The target is 7,8-dihydroneopterin aldolase from Chloroflexota.

Target sequence: MKDKINIKNLVVYGVIGINSWERETKQKIEIDLEIESDLSKAMISDDINDTVNYRTISKNIIQHVENSEYYLVEKLAKNLLEICFKEDPNCNSVKITIRKPGAVRFAESVGVTIMRKKNEK

Starting nanobody, numbered sequentially along the chain: EVQLVESGGGVVQPGGSLRLSCAASGFTDDYGGMYWYRQAAGIERELIASISSSRSANTADSVKGRFTISRDNSENTMYLQMNSLRAEDTGLYYCVKRGLIAGSGISFTIVDHWGQGTLVTVSS

All structures and binding outcomes here are computed predictions, not measurements.

The first variant makes two replacements, G32R and R98Q, in the starting nanobody, which serves as the reference. In CDR1, the Gly32 backbone hydrogen-bonds to target Glu87, while in CDR3, Arg98 lies against target Lys86 and Pro89. This binder is predicted to underperform the reference. The model cannot place it reliably, and either the added bulk at 32 or the loss of arginine could be responsible.

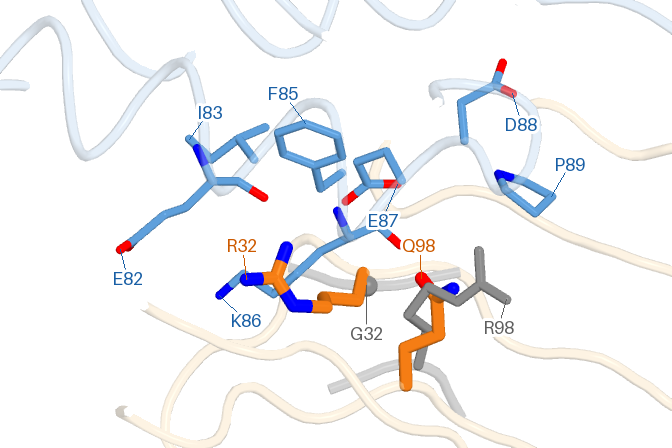
G32R and R98Q overlaid on the reference pose, with old side chains gray, new ones orange and target residues, including Lys86, Glu87 and Pro89, blue. Here and below, any dashes link polar atoms that lie close in one sampled model; the discussion ignores those that don't recur across predictions.

S53R replaces a CDR2 serine that hydrogen-bonds to target Asn60 and Glu87. According to the prediction, this variant binds worse than the reference. No dependable structure emerges. Arginine could in principle pair with a glutamate, but it is probably too long for a spot where serine already reaches its partners.

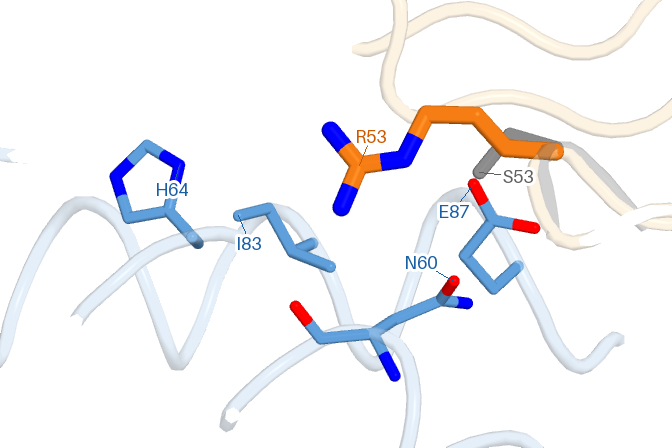
S53R overlaid on the reference pose, near target Asn60, His64 and Glu87.

Y31T and R98Y come together. Binder Tyr31 hydrogen-bonds to target His64 and rests against both it and Ile83, while binder Arg98 meets target Lys86 and Pro89. The pair gives a predicted loss of affinity. With the binding geometry uncertain, the cost cannot be assigned to either replacement.

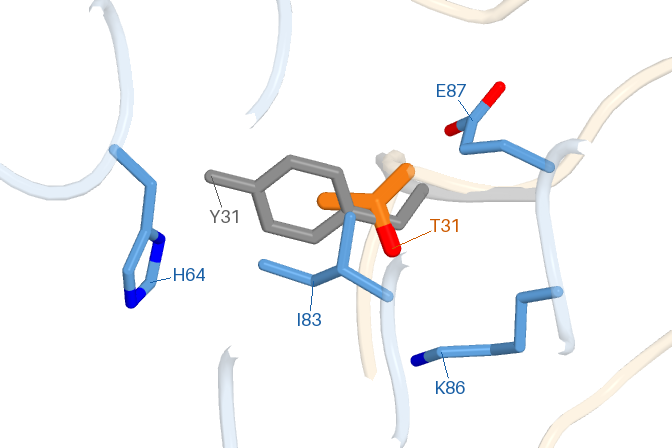
Y31T overlaid on the reference pose, near target His64, Ile83 and Lys86.

F108G removes a CDR3 ring that nestles against target Leu81, Phe85 and Arg116. This form is expected to grip the target less tightly than the reference. Its contacts are unresolved, but glycine likely leaves a largely hydrophobic patch uncovered and makes the loop more flexible.

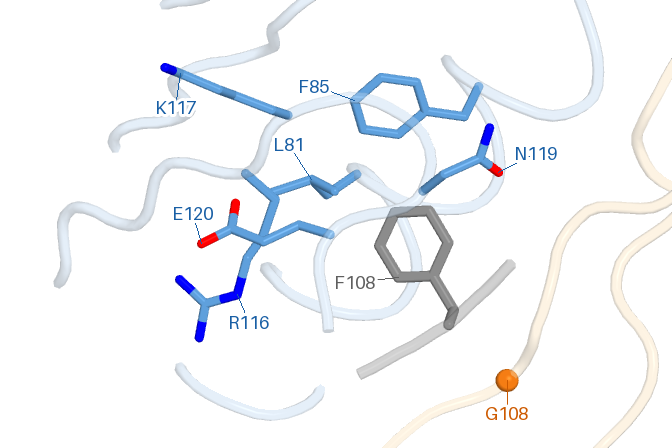
F108G overlaid on the reference pose, near target Leu81, Phe85 and Arg116.

L100I changes a CDR3 leucine that lies against target Glu82 and Lys86. The model rates the variant as probably a worse binder than the reference. It finds no convincing placement. Isoleucine branches closer to the backbone, which the loop may accommodate poorly in this sequence.

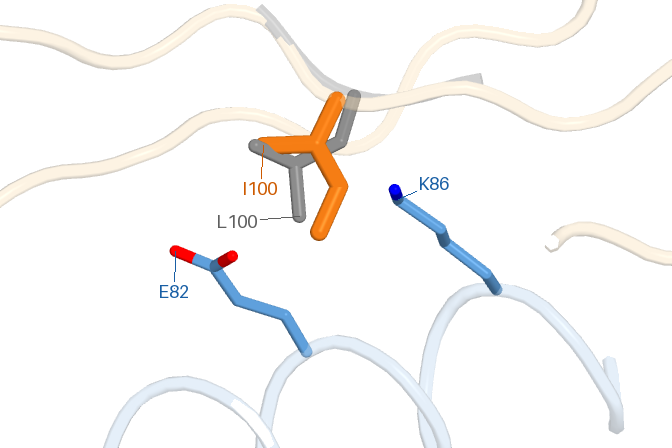
L100I beside target Glu82 and Lys86.

S56R and R98E alter two loops. Binder Ser56 touches and hydrogen-bonds to target Thr56, and binder Arg98 leans on target Lys86 and Pro89. With these replacements, the modelled interaction is disfavoured relative to the reference. The complex is poorly defined, leaving crowding at 56 and charge reversal at 98 both plausible causes.

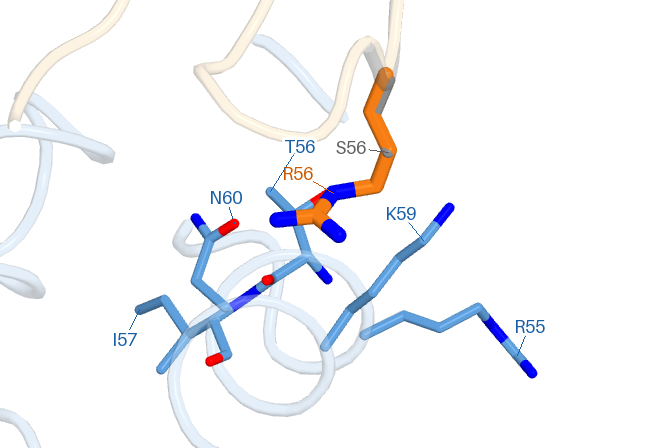
S56R overlaid on the reference pose, near target Thr56, Lys59 and Asn60.

G99A and G103D replace two CDR3 glycines. Gly99 only grazes target Lys86, and Gly103 has no consistent partner. The binder carrying both is predicted to fall short of the reference. No reliable pose results, and the old contacts explain little. One of the replacements may disturb the loop's shape.

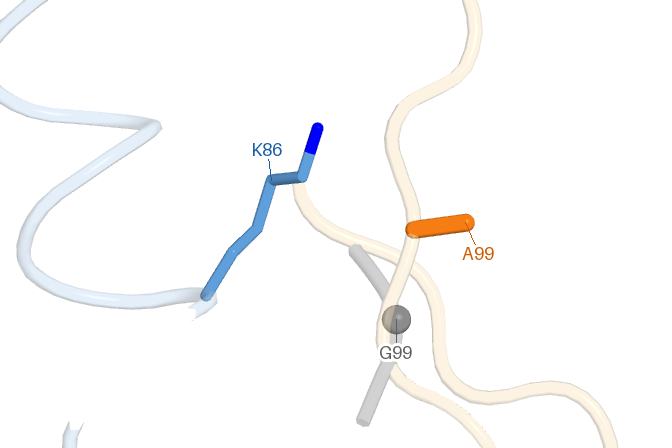
G99A beside target Lys86.

I110L changes a CDR3 isoleucine whose side chain meets target Phe85 and whose backbone hydrogen-bonds to target Asn119. The prediction has this variant binding worse than the reference. Its arrangement is unclear. Since the two side chains are the same size, the loss of branching next to the backbone is a reasonable suspect.

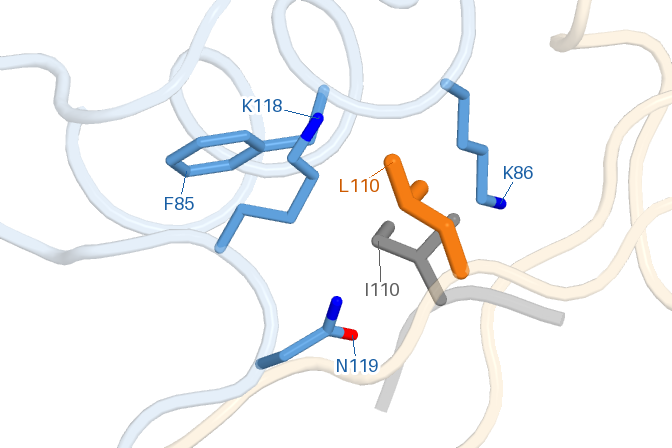
I110L near target Phe85, Lys118 and Asn119.

F108Y and I110K alter two binder residues that share target Phe85. Phe108 also touches target Leu81 and Arg116, and the Ile110 backbone bonds to target Asn119. Predicted affinity falls below that of the reference. There is no trustworthy structure, but a hydroxyl or a charge could be costly to bury against this nonpolar surface.

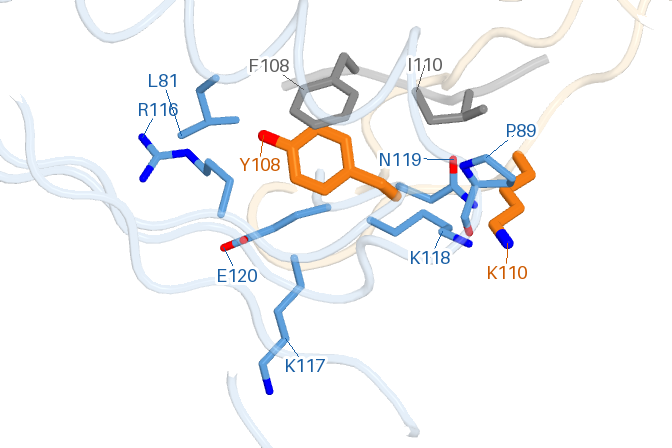
F108Y and I110K overlaid on the reference pose, near target Leu81, Arg116 and Lys118.

D29S replaces a CDR1 aspartate that forms a salt bridge with target Lys86. The serine form is expected to hold the target less tightly than the reference. Although its contacts cannot be read with confidence, losing the charge pair is the simplest explanation.

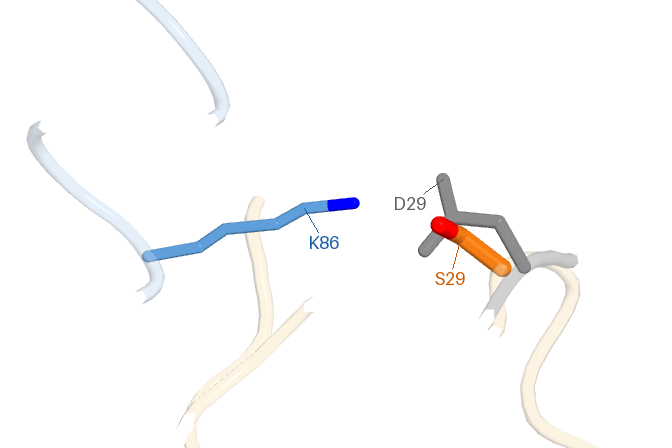
D29S beside target Lys86.

S54T adds a methyl group to a CDR2 serine that touches target Lys59 and hydrogen-bonds to target Asn60. The computed change is probably neutral, so the starting nanobody remains the reference. Thr54 only brushes target Thr56, Lys59 and Asn60, and binder Ser56 loses its hydrogen bond to Thr56. These particular bonds may therefore contribute little.

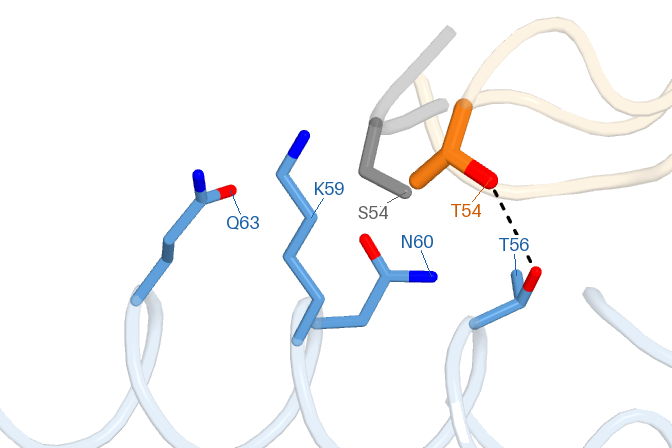
S54T near target Thr56, Lys59 and Asn60.

Y31F comes with R98Q. Binder Tyr31 contacts target His64 and Ile83, hydrogen-bonding to the histidine, while binder Arg98 contacts target Lys86 and Pro89. Interaction is predicted to be less favourable than with the reference, and no clear pose appears. Every variant lacking Arg98 has fared worse, which suggests that it matters, although none changes it alone.

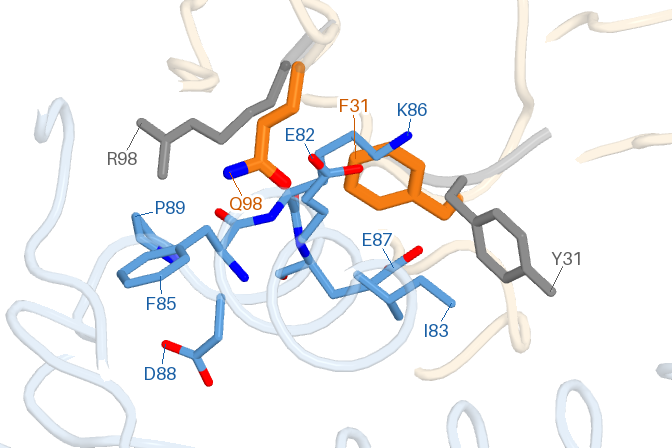
Y31F and R98Q overlaid on the reference pose, near target Ile83, Lys86 and Pro89.

I110V shortens the binder isoleucine that touches target Phe85 and bonds through its backbone to target Asn119. This binder is predicted to outperform the reference and takes its place. Val110 keeps the Phe85 contact and also meets target Lys118, while binder Asn58 loses its packing against target Asn49. Unlike leucine and lysine, valine retains the beta branch that suits an extended backbone, and its smaller size may let the loop sit closer.

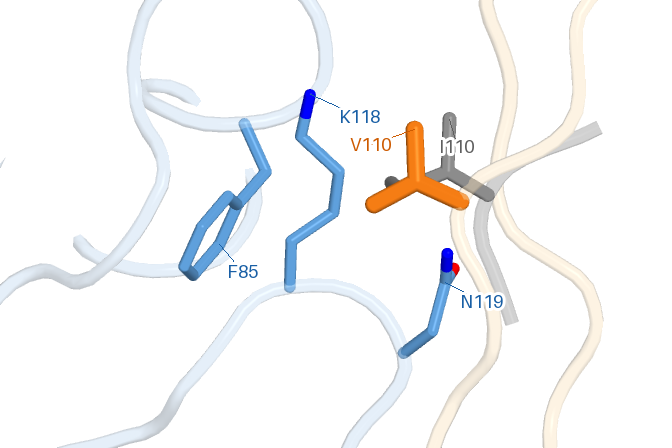
I110V near target Phe85, Lys118 and Asn119.

Y31T and G103D are added to the reference carrying Val110. Binder Tyr31 hydrogen-bonds to target His64 and lies against it and Ile83, whereas binder Gly103 makes no lasting contact. According to the prediction, the variant binds better, and it becomes the reference. Thr31 now hydrogen-bonds to target Lys86, while Asp103 shows no steady partner here. Neither can be credited alone. Each appeared earlier in an unfavourable pair, so the accompanying replacements or Val110 probably matter.

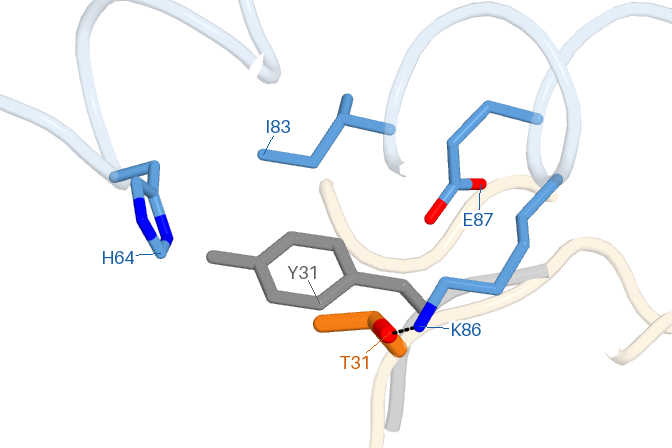
Y31T near target His64, Ile83 and Lys86.

L100I is tried on the reference carrying Thr31, Asp103 and Val110, where Leu100 still rests against target Glu82 and Lys86. The result is a large predicted affinity gain, making this the new reference. Ile100 keeps the same partners, but binder Thr31 now touches target Ile83, and binder Arg98 hydrogen-bonds to the backbone of target Phe85 while nearing the like-charged Lys118. Backbone hydrogen bonds from binder Ser54 to target Lys59 and from binder Val110 to target Asn119 drop out in this comparison. Because L100I was unfavourable in the starting sequence, its benefit likely depends on how the intervening replacements seat the loops.

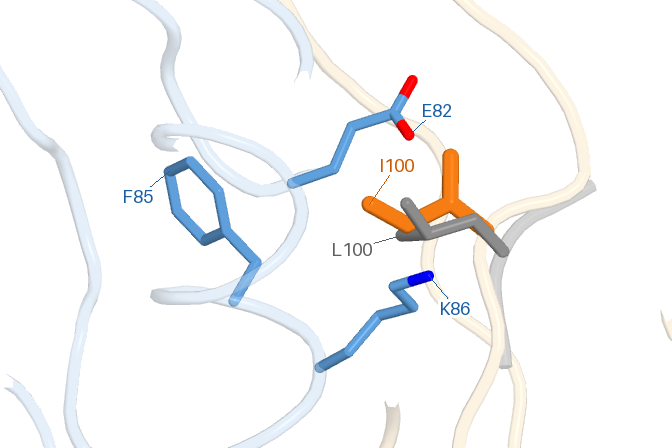
L100I near target Glu82, Phe85 and Lys86.

G32L and G33I replace two CDR1 glycines. Both hydrogen-bond through their backbones to target Glu87, and Gly33 also pairs with the backbone of target Lys86. This form is expected to grip far less tightly than the reference and is not kept. The model gives no reliable placement. Bulky side chains at one or both positions probably block the close approach those bonds require.

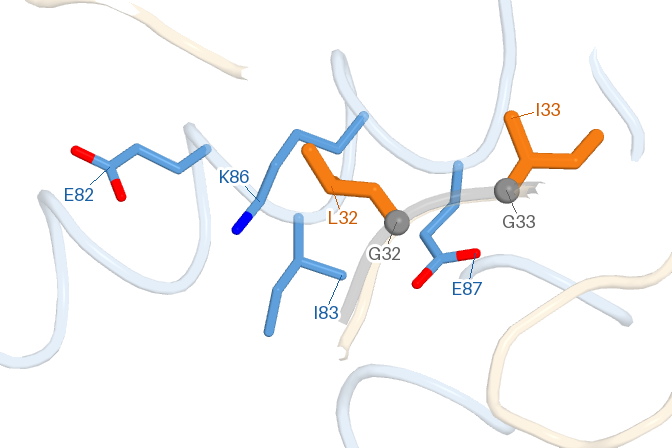
G32L and G33I overlaid on the reference pose, near target Ile83, Lys86 and Glu87.

The best design overall carries Y31T, L100I, G103D and I110V. It is predicted to bind far better than the start, with a confidently modelled interface.

Final sequence: EVQLVESGGGVVQPGGSLRLSCAASGFTDDTGGMYWYRQAAGIERELIASISSSRSANTADSVKGRFTISRDNSENTMYLQMNSLRAEDTGLYYCVKRGIIADSGISFTVVDHWGQGTLVTVSS

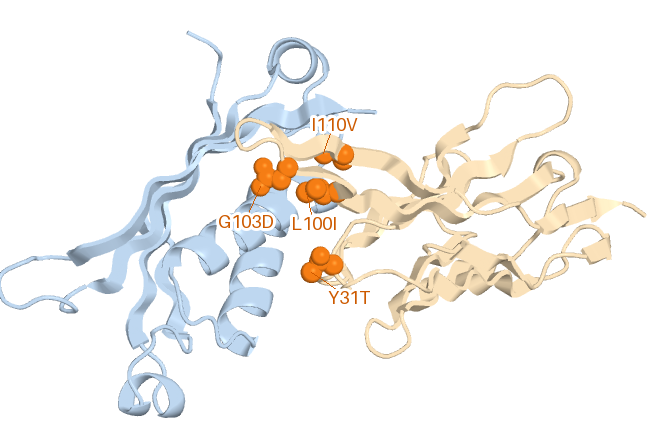
The final complex, with the target pale blue, the binder pale orange and side chains that differ from the start as orange spheres.

Against this target, the predictions favour a binder that surrounds the helix bearing target Leu81 through Glu87. In CDR1, that means an acidic residue at 29 for target Lys86 and glycines at 32 and 33 for close backbone bonding. In CDR2, they favour a small polar residue at 53 facing target Glu87, while 54 accepts serine or threonine.

In CDR3, they favour phenylalanine at 108 over target Leu81 and Phe85, a compact valine at 110, and isoleucine at 100 once the other retained replacements are present. Arg98 appears worth keeping and forms a salt bridge with target Glu120 in the final model. Thr31 and Asp103 are favoured as a pair, and in that model Asp103 forms salt bridges with target Lys78 and Arg116. The same model pairs the backbones of binder Ile106, Phe108 and Val110 with target Lys117, Asn119 and Lys121, although the bond from Val110 to Asn119 varies between predictions.

The predictions argue against bulk at binder position 53 or across 32 and 33, removing the charge at 29 or the ring at 108, and leucine at 110. They also favour retesting a conservative replacement after the surrounding sequence changes, since its effect can reverse.